Interviewer: The starting design is an antibody Fv against the bacterial sensory transduction protein regX3.

The target sequence is MGPPRVLIVEDEPNIVLSLEFLMKKAGLETEVVRDGRAALARLDGEPADVVILDLMLPGVDGFEILRELRSRPGWSQTRVVVLTARGRQNERERGLELGADDYVTKPFSTRELLERVKALLAGGADG

The starting design is VH: QVQLVQSGAEVKKPGASVKVSCKAFGYTDDFDIIHWVRQAPGQGLEWVGWIIGDGDKTNYAQKFQGRVTMTRDTSISTAYMELSRLRSDDTAVYYCARFDVFYPYKEIWGQGTMVTVSS VL: DIQMTQSPSSVSASVGDRVTIACRASESISRHLNWYQQRPGKAPQLLIYAASSLQSGVPSRFSGSGSGTDFTLTINSLQPEDFATYYCQQVSSDPWTFGGGTKLEIK

Computed backbone of the complex, before any changes:
Amino acid sequence: MGPPRVLIVEDEPNIVLSLEFLMKKAGLETEVVRDGRAALARLDGEPADVVILDLMLPGVDGFEILRELRSRPGWSQTRVVVLTARGRQNERERGLELGADDYVTKPFSTRELLERVKALLAGGADG
Amino acid sequence: QVQLVQSGAEVKKPGASVKVSCKAFGYTDDFDIIHWVRQAPGQGLEWVGWIIGDGDKTNYAQKFQGRVTMTRDTSISTAYMELSRLRSDDTAVYYCARFDVFYPYKEIWGQGTMVTVSS
Amino acid sequence: DIQMTQSPSSVSASVGDRVTIACRASESISRHLNWYQQRPGKAPQLLIYAASSLQSGVPSRFSGSGSGTDFTLTINSLQPEDFATYYCQQVSSDPWTFGGGTKLEIK
């Protein structure tokens, strides 16, 4: 009904500010969760169309958030892009095994991330 | 590589305004945050504010509210900081810095612009 | 505003020494703290972000630790190029305030 919704799970203020602004300027609605426990609680609400999940989130294992998201039938259509640190190849592979649709390695450009989100929203990730 | 080149030194009288420019070379993304930080002679660093995007959002430290305006012209990859009603205690080197919000681990500073306010 | 208190304000040390610089926030800033090095006449340069993560190209003799309100920058085996002023900066909430600085001088 409304514009696509992007849930941003990220605690770093600079990244949050940029992603929130970028996605809104692209016509997407955004919601930000900066805390792993809040992220888990948020899964009890209405599903987002895309989740950007930072695996580097302190306090809670980002893979636990991904696992919980994928265990919920209401979130089965949600696309997930994980953010991982450079040199963390095993985190990339593990995220994809747990059901992430795409990944982005930090450092990354805002343009790259936005294009990946748009592709996932278009359903073009079949393949 | 991104480089930030700032405008040259300025000498101003109290009550005047100054507009410092910060031009990015190699900069192609309008979504970075540009911070302005000043340093009075022999003193520490003081955050002035930031601007993000094509000027859609700014944030200024409380002490500069009403006197500072930050703008960008993305067509020439240039950010500006204008400080009005200058006082002698505004004498400082003014730095622009690009905080790469998607690579918060990469940060580029301009060379600084000395602004001297004297009667 | 979050106040950042740095100590000591200056320290004299010799090449090869280990130096520790402290930074305290007036309220919790999680791990959203940066450390900067500023050589005389130069712009500041980022050394450490997120309290403990080294910026690309920064020597491993630099390390950061801490979370919440108490943070430490440690420099092991000082080199001649390390004699500079060091600043912490919180980036948890606006305004993004700096500590007062610690001048590291050669003894």
């Amino acid at each position: 009904m409304g514009p696509p919704r992007v849930l941003i799970v990220e605690d770093e203020p600079n990244i949050v500010l940029s992603l929130e602004f970028l996605m809104k300027k692209a016509g997407l609605e955004t919601e930000v969760v900066r805390d792993g426990r809040a992220a888990l609680a948020r899964l009890d609400g209405e599903p987002a169309d895309v989740v950007i999940l930072d695996l580097m989130l302190p306090g809670v294992d980002g893979f636990e958030i991904l696992r919980e998201l994928r265990s919920r039938p209401g979130w089965s259509q949600t696309r997930v892009v994980v953010l991982t640190a450079r040199g963390r190849q095993n985190e990339r592979e593990r995220g994809l095994e747990l059901g992430a649709d795409d990944y982005v390695t930090k450092p990354f450009s805002t343009r790259e991330l936005l294009e990946r989100v748009k592709a996932l929203l278009a359903g073009g990730a079949d393949g | 590589q991104v480089q930030l080149v700032q405008s040259g030194a300025e000498v101003k009288k109290p009550g005047a305004s100054v507009k410092v420019s910060c031009k990015a070379f190699g900069y192609t993304d309008d979504f970075d945050i540009i911070h302005w930080v000043r340093q009075a002679p022999g003193q520490g660093l003081e955050w002035v504010g930031w601007i993000i995007g094509d000027g859609d959002k700014t944030n200024y430290a409380q002490k500069f509210q009403g006197r500072v305006t930050m703008t960008r012209d993305t067509s020439i990859s240039t950010a500006y900081m204008e400080l009005s009603r200058l006082r002698s205690d505004d004498t400082a080197v003014y730095y622009c810095a690009r905080f790469d919000v998607f690579y918060p681990y990469k940060e580029i500073w301009g060379q600084g612009t000395m602004v001297t306010v004297s009667s | 505003d979050i106040q950042m208190t740095q100590s000591p304000s200056s320290v004299s040390a010799s090449v090869g020494d280990r130096v520790t610089i402290a930074c305290r926030a007036s309220e919790s800033i999680s791990r959203h703290l940066n450390w900067y090095q500023q050589r005389p006449g130069k712009a500041p340069q980022l050394l450490i972000y997120a309290a403990s993560s080294l910026q690309s190209g920064v020597p491993s003799r630099f390390s950061g630790s801490g979370s919440g309100t108490d943070f430490t920058l440690t420099i092991n085996s000082l080199q001649p190029e390390d004699f500079a002023t060091y600043y912490c900066q919180q980036v948890s909430s606006d305004p993004w305030t700096f500590g007062g600085g610690t001048k590291l001088e050669i003894k």

How does it sit?

Designer: All the structures and binding effects here are predictions, and none is measured. With each chain numbered sequentially, heavy F31 rests on target F21, L22 and K25, while heavy I33, W50 and I52 gather around target L17 on the same helix. Heavy D56 meets target F21 and forms a salt bridge with K25. Heavy V101, Y103 and P104 touch target S18, F108 and I15, respectively. Light R31 lies against target P58, and light H32 against target D11 and P13.

Interviewer: What happens with heavy Y103S, which removes the ring touching target F108?

Designer: The mutant is predicted to bind about as well, so the parent sequence, the best so far, stays. Serine only grazes target T110, and light H32 gains a hydrogen bond to target D11. The ring seems dispensable.

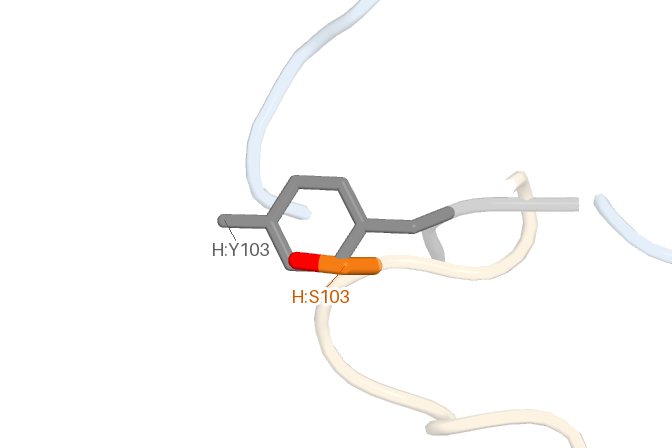
Heavy Y103S is shown with the old binder laid onto the new pose, old side chain gray and new orange; target residues, blue in close-ups, are too distant to draw here. Each close-up shows one of several predicted models, with close polar atoms joined by dashes; some don't hold up in repeat predictions, and the text doesn't count them.

Interviewer: And heavy Y103E, replacing that ring with an acid?

Designer: Predicted binding is essentially unchanged, and the edit is left behind. Glutamate finds no lasting contact, again suggesting that this side chain contributes little.

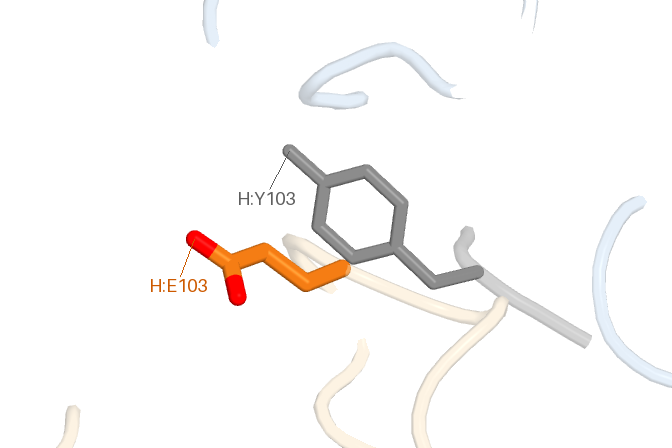
Heavy Y103E is shown with the old binder laid onto the new pose and no target residue near enough to draw.

Interviewer: Heavy F31A trims the CDR-H1 side chain lying on target F21, L22 and K25. How does it fare?

Designer: It is predicted to bind better and becomes the parent sequence. Alanine still touches target F21 and L22. Heavy D30 now meets target F21 and forms a salt bridge with K25, and heavy I33 reaches target N14, though heavy P104 leaves target I15. A smaller residue probably lets the loop settle against the helix.

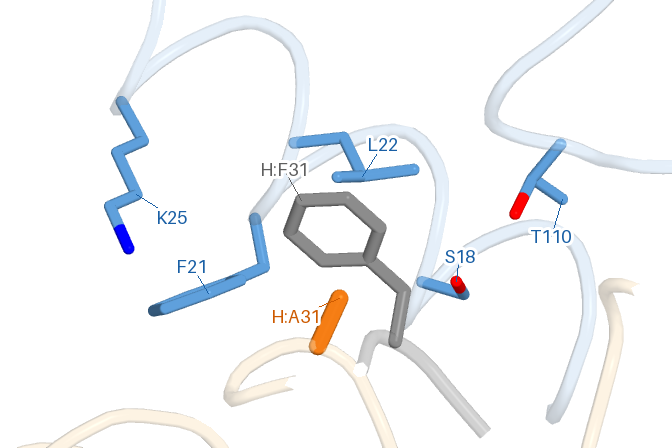
Heavy F31A is shown with target S18, F21, L22, K25 and T110.

Interviewer: What about heavy F99H with heavy Y103S? In CDR-H3, F99 touches target N14, while Y103 now has no stable contact.

Designer: This mutant is predicted to bind better, and both edits carry forward. Histidine stays against target N14 and serine has no steady partner. Heavy V101 gains target R111, and heavy P104 regains target I15. The earlier neutral serine result points toward position 99, but that involves a different parent sequence, so the credit is uncertain.

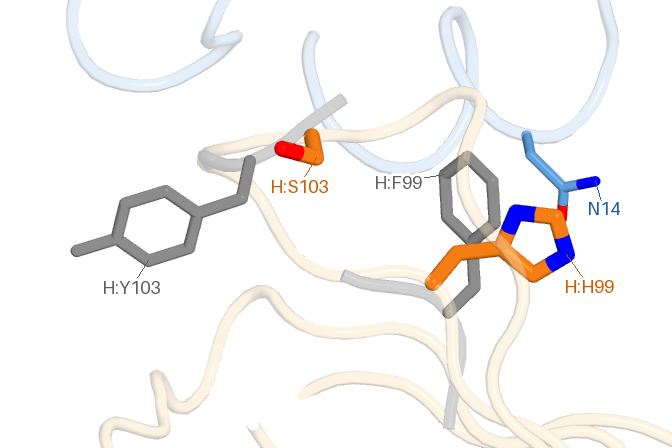
Heavy F99H and Y103S are shown with target N14.

Interviewer: Heavy Y105 lies against target I15, K106, P107 and F108, and light H32 against target D11. What do heavy Y105V and light H32Y do together?

Designer: The pair is predicted to bind far worse, with no reliable pose to inspect. Valine may cover too little surface, or tyrosine may crowd the target loop, but the effects cannot be separated.

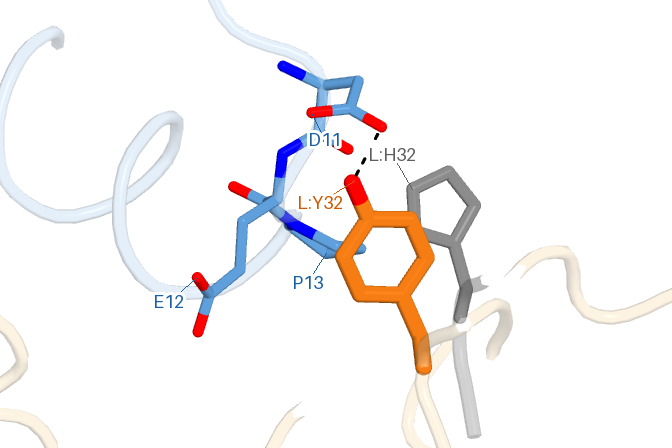
Light H32Y is shown with target D11, E12 and P13.

Interviewer: Heavy G53 in CDR-H2 just brushes target F21. What comes of G53I?

Designer: Predicted binding is far worse, and the antibody's placement becomes uncertain. The loop may need glycine's backbone freedom, or lack room for a branched side chain.

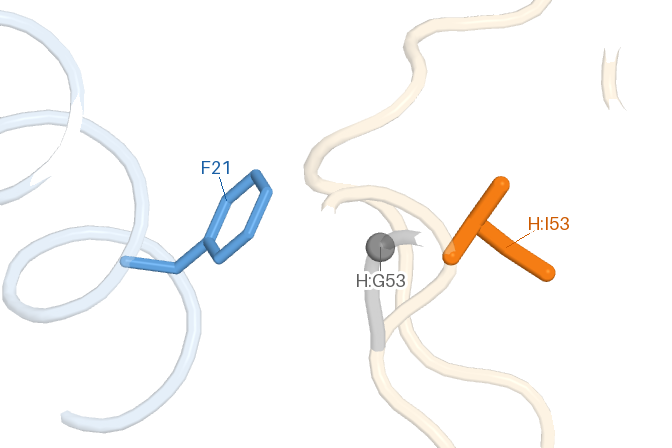
Heavy G53I is shown with target F21, the mutant laid onto the earlier pose.

Interviewer: Heavy I33V removes one carbon from a residue touching target N14 and L17. What follows?

Designer: The mutant is predicted to bind worse. Valine keeps target L17 but loses N14. Other contacts rearrange, with heavy A31 gaining a backbone hydrogen bond to target S18 and heavy V101 losing one to target T110. Isoleucine's extra reach probably helps it span both helix residues.

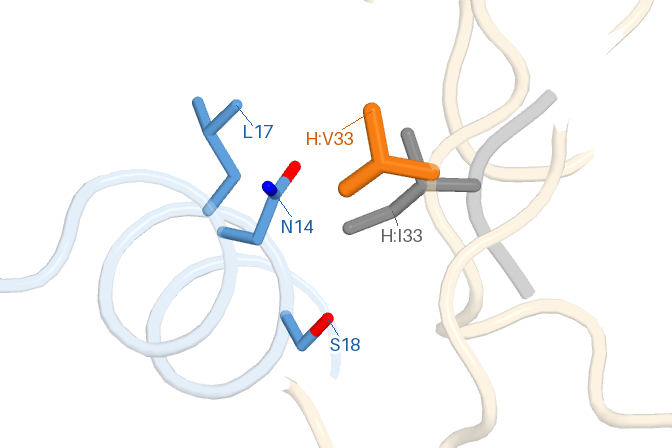
Heavy I33V is shown with target N14, L17 and S18.

Interviewer: And heavy I52K, where isoleucine now rests against target F21?

Designer: That one is predicted to bind far worse. No dependable pose emerges, but placing a charge beside the helix's hydrophobic face is plausibly costly.

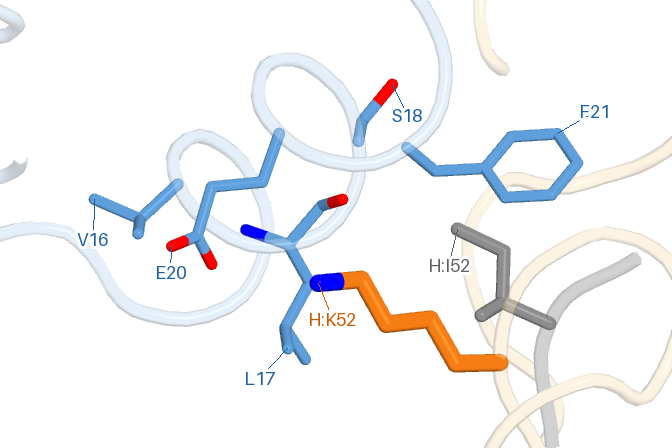
Heavy I52K is shown with target V16, L17, S18, E20 and F21, the mutant laid onto the earlier pose.

Interviewer: Heavy W50Y and H99L change residues touching target L17 and N14, respectively. What is the result?

Designer: The mutant is predicted to bind far better and becomes the parent sequence. Both positions keep their partners, but the pose shifts. Heavy D29 hydrogen bonds to target T110, and the heavy A31 backbone to target S18. Heavy D29 and D30 give up salt bridges with target R111, and heavy A31 leaves target L22. A smaller aromatic and an aliphatic side chain may together allow better seating, though neither edit is tested alone.

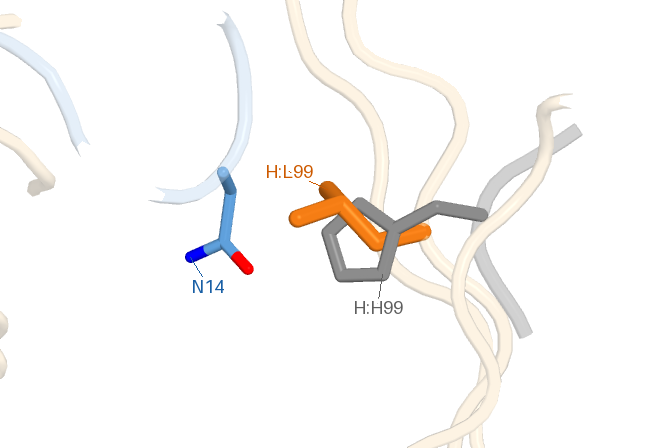
Heavy H99L is shown with target N14.

Interviewer: Light R31 in CDR-L1 now forms a salt bridge with target D11, hydrogen bonds to the M56 backbone and leans on P58. How does light R31G do?

Designer: It is predicted to bind far worse. Glycine holds none of those contacts, the pose moves, and heavy D29 and D30 lose target T110 and F21, respectively. Arginine's length and charge likely anchor this edge and help orient the whole antibody.

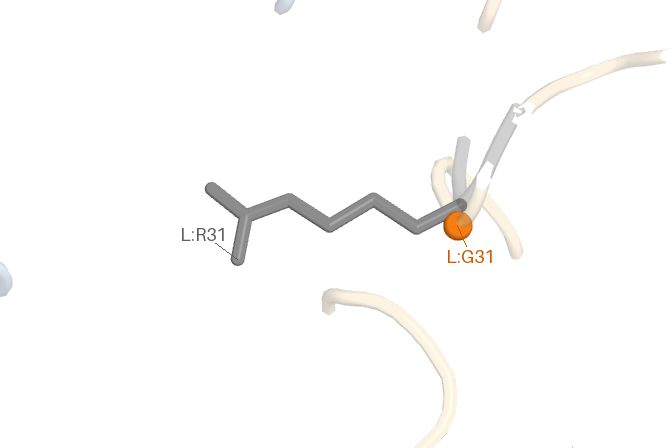
Light R31G is shown with the old binder laid onto the new pose and no target residue near enough to draw.

Interviewer: Consider heavy D56L with heavy F102Y. D56 touches target F21, while F102 nestles among target S18, L19, L22, F108 and T110, bonding backbone to backbone with F108.

Designer: Together they are predicted to bind far worse. Leucine makes no lasting contact, tyrosine keeps only target L22, and heavy H35 loses its hydrogen bond to target N14. The added hydroxyl may suit that largely hydrophobic pocket poorly, although the leucine could also contribute.

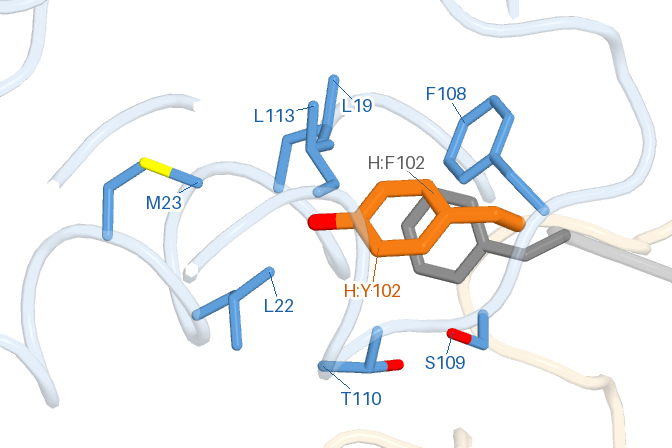
Heavy F102Y is shown with target L19, L22, M23, F108, S109, T110 and L113.

Interviewer: What of heavy D29N with heavy A31M? D29 hydrogen bonds to target T110, and A31 touches target F21 and bonds through its backbone to S18.

Designer: The prediction is far worse binding. In a shifted pose, asparagine has no stable partner and methionine lies on target F21 and K25, both of which heavy D30 loses. Methionine may displace its neighbor, though removing the charge at heavy position 29 may matter too.

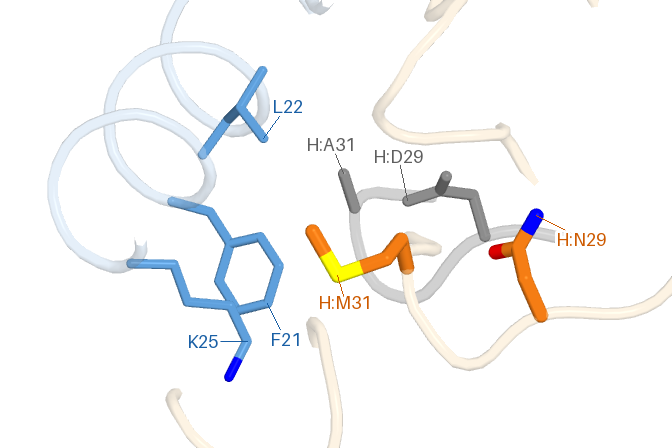
Heavy A31M and D29N are shown with target F21, L22 and K25, the old binder laid onto the new pose.

Interviewer: Heavy A31Y changes that same alanine, alongside heavy Y105W. Y105 now hydrogen bonds to target E12 and N14 and rests against E12 and I15. What happens?

Designer: This mutant is predicted to bind far worse. The pose changes, the new tyrosine covers target F21 and K25, and heavy D30 again loses F21. Tryptophan touches target I15, K106, P107 and F108 and bonds to the F108 backbone, but lacks the bonds to E12 and N14. Either bulk in CDR-H1 or those missing polar contacts could be responsible.

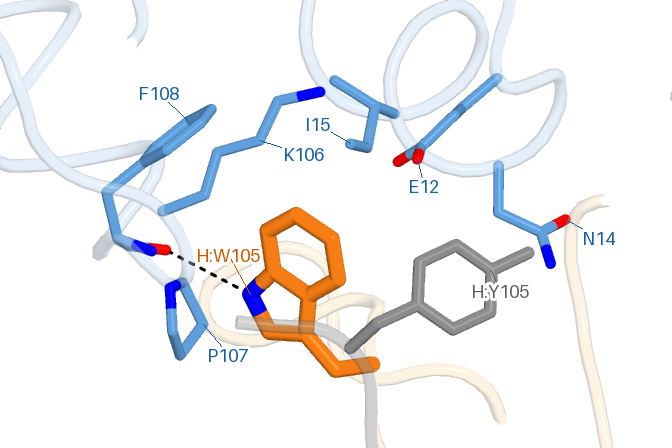
Heavy Y105W is shown with target E12, N14, I15, K106, P107 and F108.

Interviewer: Heavy F102P replaces the pocket phenylalanine, and light Y49K a framework residue that skims target E12. How does that pair fare?

Designer: It is predicted to bind far worse. Lysine forms a salt bridge with target E12, but the pose shifts and proline sits on target N14 and I15. Proline lacks both the aromatic ring and a backbone hydrogen to donate, so losing the pocket plausibly outweighs the new charge pair.

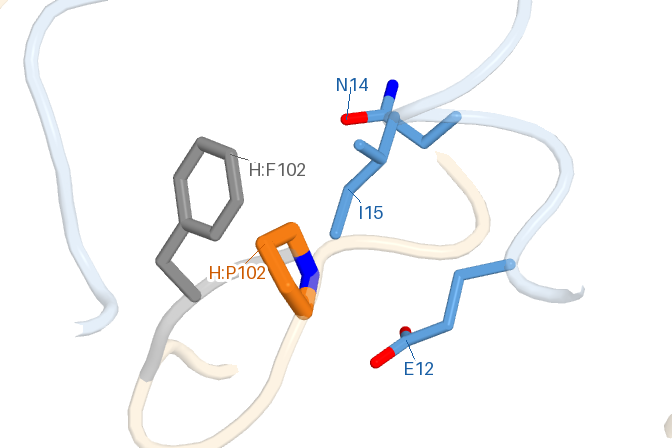
Heavy F102P is shown with target E12, N14 and I15, the old binder laid onto the new pose.

Interviewer: And heavy S103R with light A50P? The serine only brushes target P107, and the alanine has no regular contact.

Designer: Binding is predicted to be far worse. Arginine reaches target F108 and proline has no steady partner, while heavy V101 and P104 lose contacts with target K106, and heavy F102 loses target L22. Arginine might disturb CDR-H3, or proline distort CDR-L2, but the contacts do not settle which.

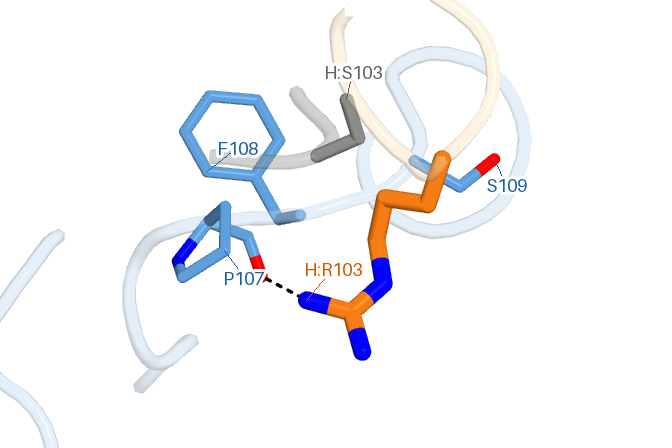
Heavy S103R is shown with target P107, F108 and S109.

Interviewer: Which design is best overall?

Designer: The one carrying heavy F31A, W50Y, F99L and Y103S, which is predicted to bind far better than the start and has a confidently modelled interface.

Its sequence is VH: QVQLVQSGAEVKKPGASVKVSCKAFGYTDDADIIHWVRQAPGQGLEWVGYIIGDGDKTNYAQKFQGRVTMTRDTSISTAYMELSRLRSDDTAVYYCARLDVFSPYKEIWGQGTMVTVSS VL: DIQMTQSPSSVSASVGDRVTIACRASESISRHLNWYQQRPGKAPQLLIYAASSLQSGVPSRFSGSGSGTDFTLTINSLQPEDFATYYCQQVSSDPWTFGGGTKLEIK

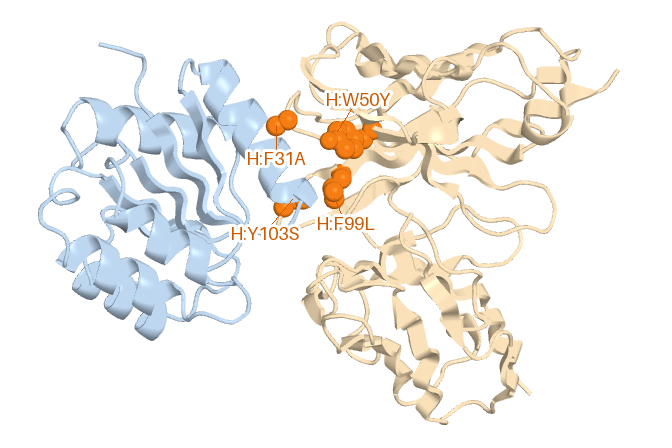
The whole final complex is shown with the target pale blue, the binder pale orange and side chains that differ from the start as orange spheres.

Interviewer: So what does this target want from a binder?

Designer: The predictions favor hydrophobic cover for target L17 and F21, with isoleucines at heavy 33 and 52, and tyrosine at heavy 50 paired with leucine at heavy 99 beside target N14. They favor small residues at heavy 31 and 53, with heavy D30 free to meet target K25, and arginine at light 31 to reach target D11. Paired edits suggest, less firmly, keeping heavy F102 in its pocket and heavy Y105 bonded to target E12 and N14. Heavy 103 appears to need no large side chain. The predictions argue against bulk at heavy 31 or 53, lysine at heavy 52, shortening heavy I33 and removing the light R31 anchor.